User: How can a small helical binder grip a site where exposed leucines, methionines and valines lie among charged and polar side chains? The target is an ATPase with chaperone activity from Betaproteobacteria, possibly just one domain of it, and the binder has 65 residues.

Target sequence: MSHDEDLHRDSQVMVPPSFVALYLRPGSSKPTDTRAHIAQRHELCEDMAQMLSEQAATQRAVLSVTEHDVLLRVGRGLLASINVFSPAEARWVLRRLAELLDWPPLPDEALAEEGGAPPA

Starting binder: MSEREKVIDRLVDYVVKSGLDERDKIKLIYAAVVALSSLIPGMTEEDARELFEEMLERWRRKRRR

In silico complex, binder last:
Amino acid sequence: MSHDEDLHRDSQVMVPPSFVALYLRPGSSKPTDTRAHIAQRHELCEDMAQMLSEQAATQRAVLSVTEHDVLLRVGRGLLASINVFSPAEARWVLRRLAELLDWPPLPDEALAEEGGAPPA
Amino acid sequence: MSEREKVIDRLVDYVVKSGLDERDKIKLIYAAVVALSSLIPGMTEEDARELFEEMLERWRRKRRR
Repeated sequence: MSHDEDLHRDSQVMVPPSFVALYLRPGSSKPTDTRAHIAQRHELCEDMAQMLSEQAATQRAVLSVTEHDVLLRVGRGLLASINVFSPAEARWVLRRLAELLDWPPLPDEALAEEGGAPPA
Repeated sequence: MSEREKVIDRLVDYVVKSGLDERDKIKLIYAAVVALSSLIPGMTEEDARELFEEMLERWRRKRRR
């Protein structure tokens, strides 16, 4: 009885063009990797954004900090997870998180500070 | 149940529901802990380790796709 909807369709399999773009050569519309692999990466990134969205909203309200401050804090954590997300994927997660929350996206220079040159 | 434990339980539910393989689920837990450590004030490195271990334990016990 749990099949009353297309629960098995797994909406997480639908990969948005913004994520596919991370896996395109510059100027190409053809991905350089398999659909299955890109979908796995997208599912990881989407799940991360979904998992963080509730906590980001909660912590913003509880801490009385700005949406920008929350995204910056989350971005620092995502970039510190160097074995999990590439910098491009981390940026995508933050944009997706902002979309889910209807918040302004984090400016690129803030992410470049955290992910562009950690040794520096 | 504390707010922290409620957060852990909800995060683990996302991991359980995910279609990711086991290795990527562990990565998801790790990255979530690191991100939450940056987000939640007063969260020490030791707190982050404890959170990670608890999320792993809870996920392993629920083990569902």

Model: It has to cover the greasy patches while leaving the polar groups access to water or a partner. The starting design does this mainly with two helices and the loop between them. Every structure and every change in binding described here is predicted, and none is measured.

User: What does p.Leu39Gln do in the binder's second helix?

Model: The variant is a far poorer predicted binder than the starting design, our initial template. Leu39 packs against the target's Gln55, Gln59 and Val74, whereas the glutamine variant has no reliable placement. A polar amide probably suits this partly greasy spot badly.

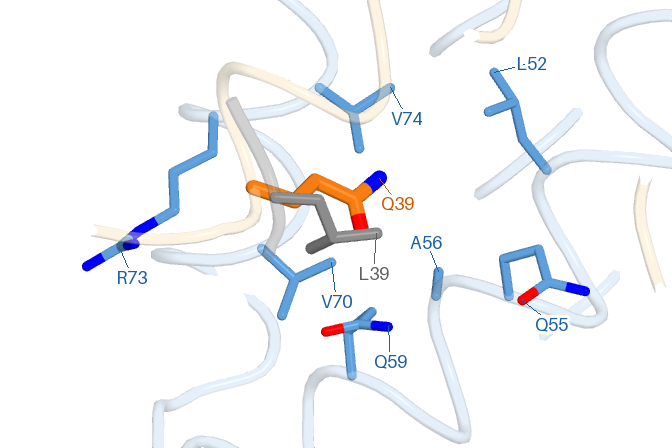
Substitution p.Leu39Gln near target Gln55, Gln59 and Val74, with the old side chain gray, the new one orange and target residues blue. Throughout, dashed lines are the polar contacts of just the one model drawn; the text goes by what most predictions agree on, which may be fewer bonds.

User: What about p.Arg10Leu, p.Leu28Ile, p.Ala31Thr and p.Ser38Gln together?

Model: They come out far behind in the prediction, with no dependable pose. In the template, Arg10 forms a salt bridge with target Glu54, Leu28 lies against Leu44, Asp47, Met48 and Met51, and Ala31 meets Val84 and Phe85. Losing the bridge or crowding those surfaces with β-branched residues could hurt, but the causes cannot be separated.

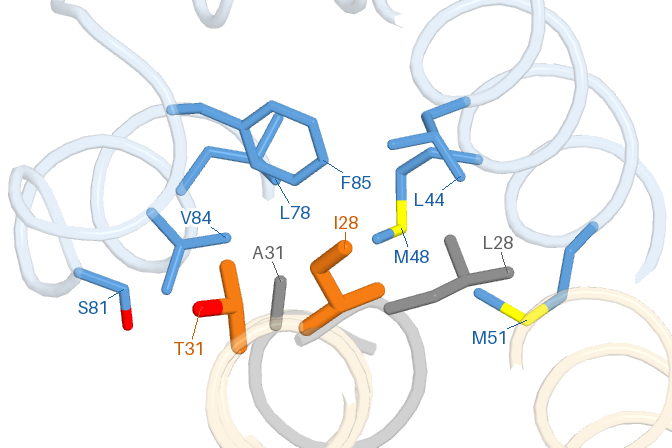
Substitutions p.Ala31Thr and p.Leu28Ile with target Leu44, Met48, Met51, Val84 and Phe85.

User: And p.Ser38Tyr alone?

Model: This is a far better predicted binder and becomes the template. Serine only grazes the target's Arg73, Arg76 and Gly77, while tyrosine packs against Arg76, Gly77 and Ala80. Glycine and alanine leave an open patch on the target helix, which a flat ring plausibly covers well.

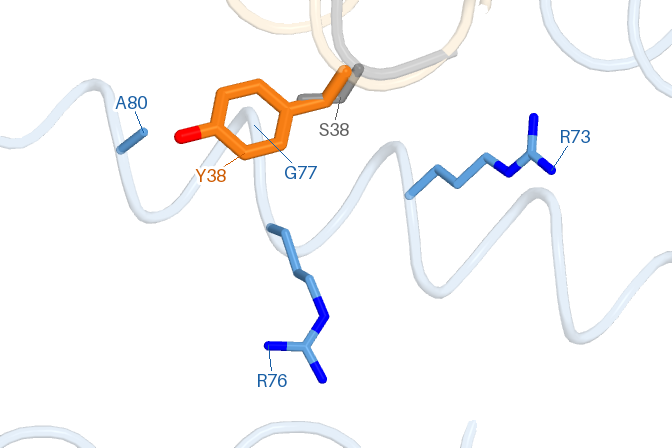
Substitution p.Ser38Tyr beside target Arg76, Gly77 and Ala80.

User: What happens with p.Tyr38Gly?

Model: It falls far behind in the prediction. The ring's packing disappears, leaving a faint contact with target Arg73. Glycine may also weaken the binder's helix.

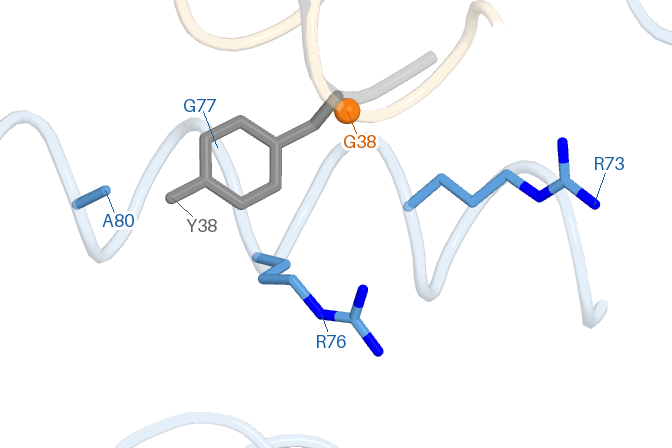
Substitution p.Tyr38Gly beside target Arg73, Arg76, Gly77 and Ala80.

User: How do p.Glu3Met, p.Leu28Gly, p.Val34Ser and p.Leu39Phe fare?

Model: Together they make a much poorer predicted binder, whose position on the target is uncertain. Glu3 has no steady contact to lose, but Leu28 covers a hydrophobic patch, Val34 rests on target Gly77, and Leu39 adds a backbone hydrogen bond to Arg73 to its packing. Any of those three sites could be responsible.

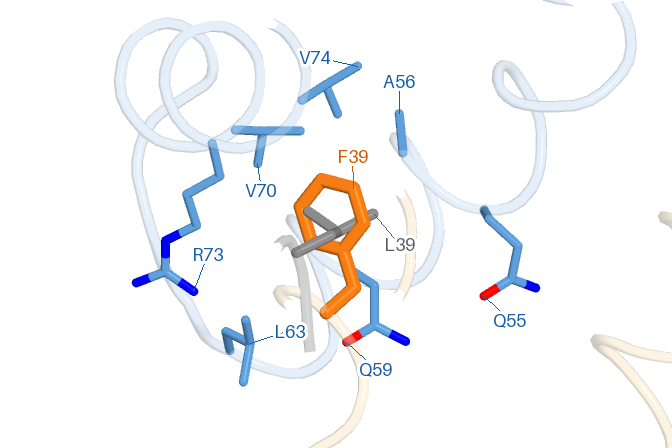
Substitution p.Leu39Phe, laid onto the template's pose, near target Gln55, Gln59, Arg73 and Val74.

User: What of p.Leu11Arg in the first helix?

Model: It comes out about level in the prediction, so the template stays. Packing on target Met51 gives way to a hydrogen bond with Gln55. The binder's Tyr14 and Tyr30 gain contacts while its Val7 and Ile40 lose theirs, so the changes may cancel.

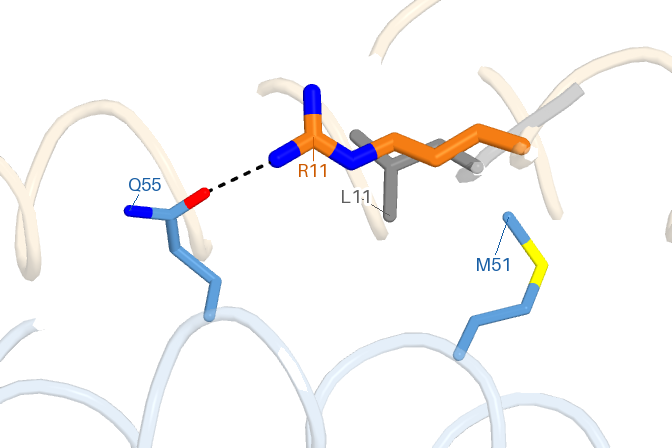
Substitution p.Leu11Arg with target Met51 and Gln55.

User: Suppose we combine p.Gly19Arg, p.Tyr30Glu, p.Ala31Gly and p.Val34Lys?

Model: The variant comes out ahead in the prediction, and all four enter the template. Arg19 keeps the backbone hydrogen bond to target Glu43 and adds packing there. Glu30 touches Val84 as tyrosine does, and Lys34 reaches Ala80 as well as Gly77, while Gly31 gives up alanine's packing on Val84 and Phe85. The longer side chains may help, but none can be credited individually.

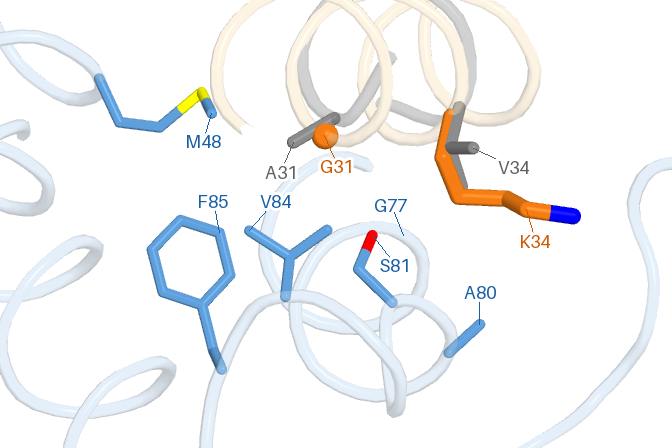
Substitutions p.Ala31Gly and p.Val34Lys near target Gly77, Ala80, Val84 and Phe85.

User: How does p.Leu39Tyr compare?

Model: It is a far poorer predicted binder. Tyrosine hydrogen-bonds to the backbone of target Ala56 and packs on Gln59, Arg73 and Val74. However, leucine's Gln55 contact and backbone bond to Arg73 vanish, and the binder's Ile40 leaves Gln59. Taken with the glutamine result, this suggests a site that needs a nonpolar side chain of about leucine's size.

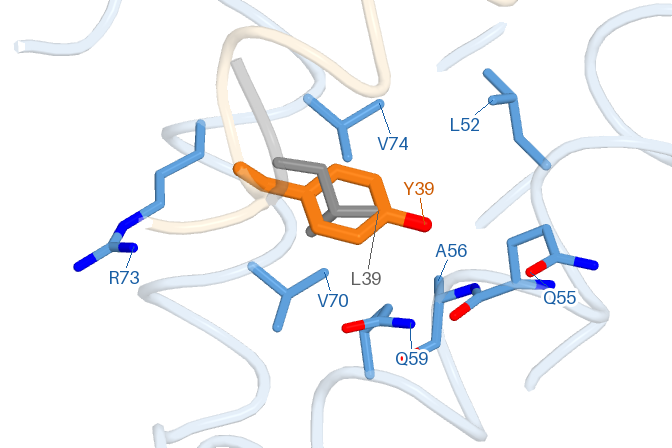
Substitution p.Leu39Tyr among target Gln55, Ala56, Gln59, Arg73 and Val74.

User: And p.Tyr14Phe?

Model: This one is a better predicted binder and takes over as the template. The ring stays on target Gln50 and Met51 and adds Asp47. Elsewhere, the binder's Ala32 gains packing on Met51, and Leu39 on Arg73. Removing the hydroxyl may let the ring settle closer without the cost of stripping water from a polar group.

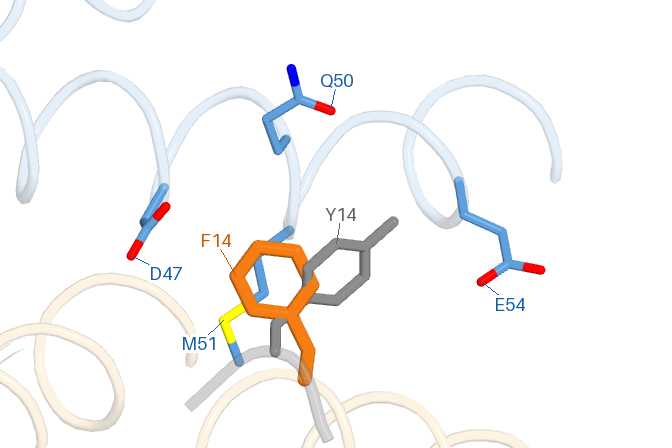
Substitution p.Tyr14Phe against target Asp47, Gln50 and Met51.

User: What does p.Glu30Ala change?

Model: The prediction is essentially unchanged, and the template keeps Glu30. Alanine scarcely reaches target Val84, on which glutamate packs, so that contact seems to count for little.

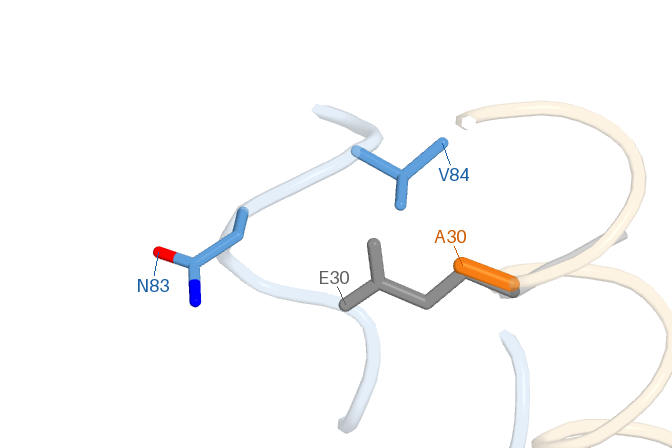
Substitution p.Glu30Ala near target Asn83 and Val84.

User: What about p.Ser18Ile, p.Leu20Trp, p.Asp21Tyr and p.Lys27Leu?

Model: That set lands far behind in the prediction. Ile18 loses serine's hydrogen bond to target Asp47, although Trp20 makes one and still packs on Glu43 and Leu44. Tyr21 finds no steady partner. Leu27 meets Val84 and removes a positive charge near the target's Arg41. Those apparent gains may be outweighed by the lost serine bond or by bulk in the loop.

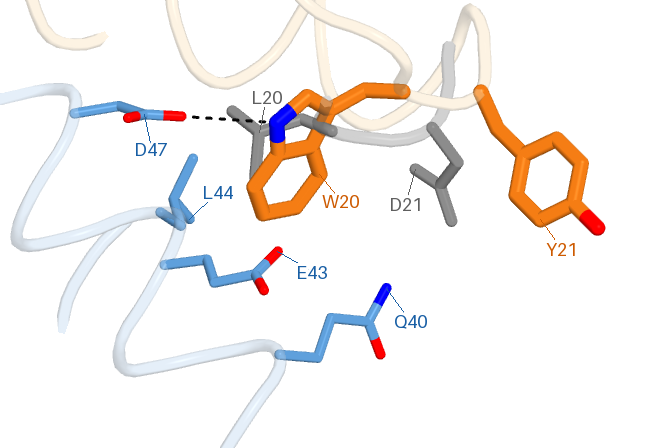
Substitutions p.Leu20Trp and p.Asp21Tyr near target Gln40, Glu43, Leu44 and Asp47.

User: And p.Leu20Tyr by itself?

Model: It is a much poorer predicted binder. Leucine packs on target Glu43, Leu44 and Asp47, and tyrosine hydrogen-bonds to all three, the first two through their backbones. Yet the binder's Ser18 loses its bond to Asp47, Phe14 leaves Gln50, and Val15 leaves Met51. A large ring here seems to displace its neighbors, which could apply to tryptophan too.

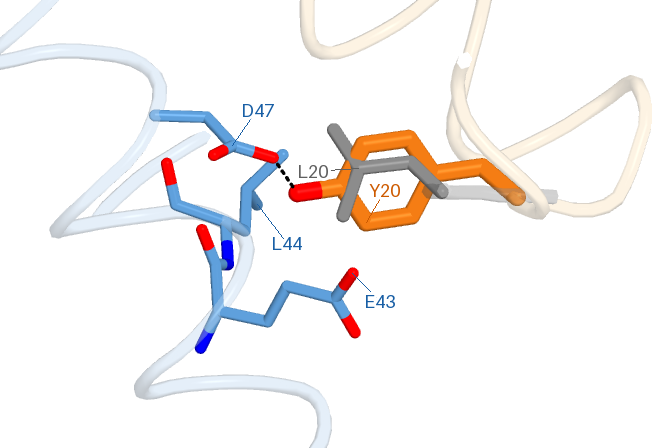
Substitution p.Leu20Tyr with target Glu43, Leu44 and Asp47.

User: What follows from p.Arg10His, p.Lys27His, p.Leu36Glu and p.Tyr38Lys?

Model: The prediction puts this variant far behind. His10 replaces the salt bridge to target Glu54 with a hydrogen bond, His27 packs on Leu44 and Val84, and Glu36 keeps leucine's contact with Gln55. Lys38 touches Arg73 and Gly77 but no longer covers Arg76 or Ala80. Swapping the ring for a positive charge beside arginines is one plausible cost among several.

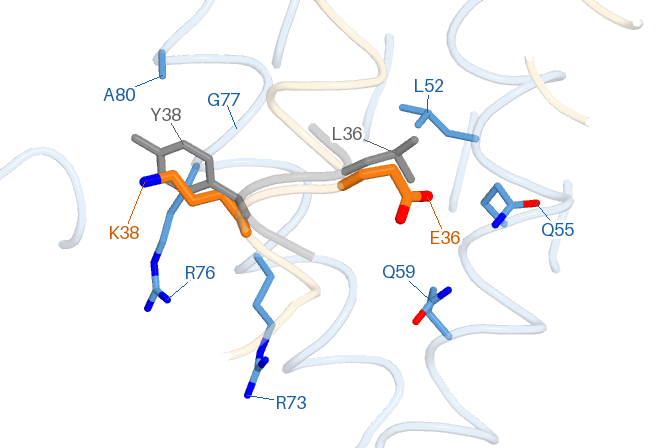
Substitutions p.Tyr38Lys and p.Leu36Glu near target Gln55, Arg73, Arg76 and Gly77.

User: How does p.Ala35Met do?

Model: It is a poorer predicted binder. Alanine packs only on target Leu52, and methionine extends to Val74, Gly77 and Leu78. But the binder's Val15 and Ala32 both lose Met51, suggesting that the extra bulk props the surfaces apart.

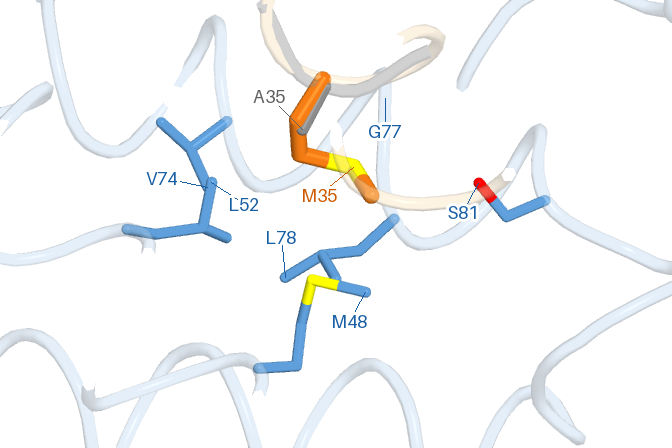
Substitution p.Ala35Met among target Leu52, Val74, Gly77 and Leu78.

User: What about p.Arg10Glu, p.Glu30Lys, p.Ala35Gly and p.Pro41Leu?

Model: Together they come out far behind in the prediction. Glu10 faces target Glu54 with a like charge where there was a salt bridge, and Gly35 loses the packing on Leu52. Lys30 and Leu41 retain the contacts with Val84 and Leu63, respectively. Repulsion and the missing methyl group are the likelier causes, though neither is isolated.

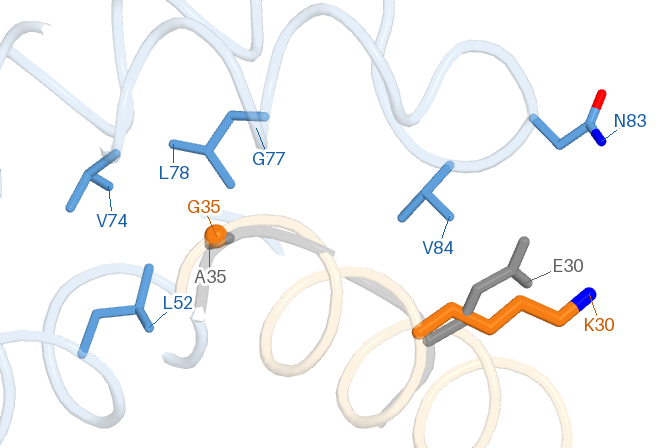
Substitutions p.Ala35Gly and p.Glu30Lys near target Leu52, Gly77 and Val84.

User: And p.Tyr38Asn?

Model: The result is a poorer predicted binder. Asparagine packs on target Arg73 and Gly77 but misses Arg76 and Ala80. Like serine and glycine, it appears too small to cover the patch.

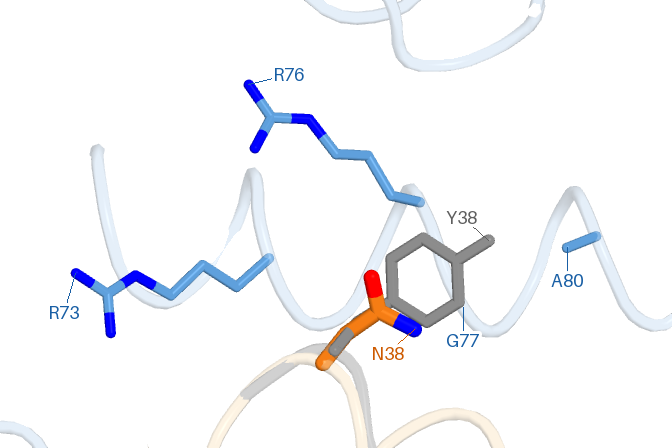
Substitution p.Tyr38Asn beside target Arg73, Arg76, Gly77 and Ala80.

User: How do p.Arg19Tyr, p.Asp21Glu, p.Gly31Ala and p.Ala32Gly turn out?

Model: They leave the variant far behind in the prediction. Tyr19 and Glu21 have no steady contacts, Ala31 regains target Val84 and Phe85, and Gly32 loses Met51. The binder shifts, bringing its Phe52 onto Met48 and Met51 while its Arg10 loses the salt bridge to Glu54. That rearrangement may explain the drop, but the contacts do not reveal which substitution triggers it.

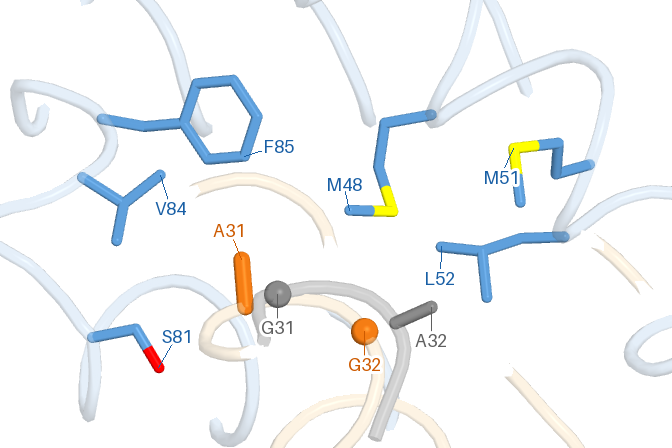
Substitutions p.Gly31Ala and p.Ala32Gly near target Met48, Met51, Val84 and Phe85.

User: Which design is best overall?

Model: The template carrying p.Tyr14Phe, p.Gly19Arg, p.Tyr30Glu, p.Ala31Gly, p.Val34Lys and p.Ser38Tyr is a far better predicted binder than the start, and its interface is modelled with confidence.

Final binder: MSEREKVIDRLVDFVVKSRLDERDKIKLIEGAVKALSYLIPGMTEEDARELFEEMLERWRRKRRR

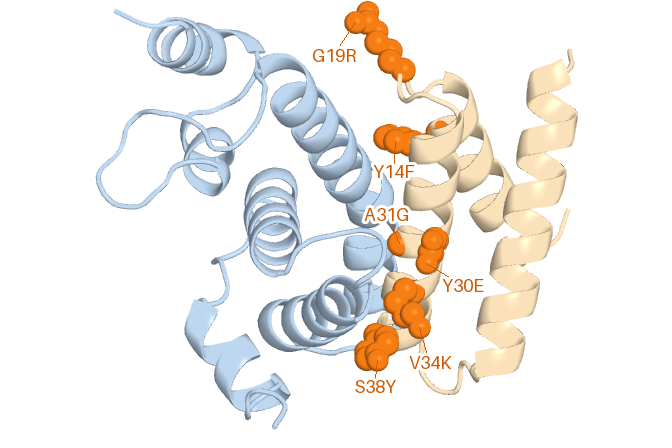
The final complex, with the target pale blue, the binder pale orange and side chains that differ from the start shown as orange spheres.

User: So what does this target want from a binder?

Model: The predictions favor two well-placed rings: tyrosine at binder position 38, over target Arg76, Gly77 and Ala80, and phenylalanine at 14, over Asp47, Gln50 and Met51. They also favor leucine at 39 beside target Val74, leucine at 20 against Leu44, and a small alanine at 35 against Leu52.

The best design also keeps Leu28 on the target's methionines, Arg10 paired with Glu54 and Ser18 bonded to Asp47, though these are only ever changed in groups. Binder positions 11 and 30 tolerate the alternatives tried.

The predictions disfavor small side chains at 38, glutamine or tyrosine at 39, large rings at 20, extra bulk at 35 and probably a negative charge facing target Glu54. Added contacts and hydrogen bonds seem to pay only when the rest of the interface stays seated.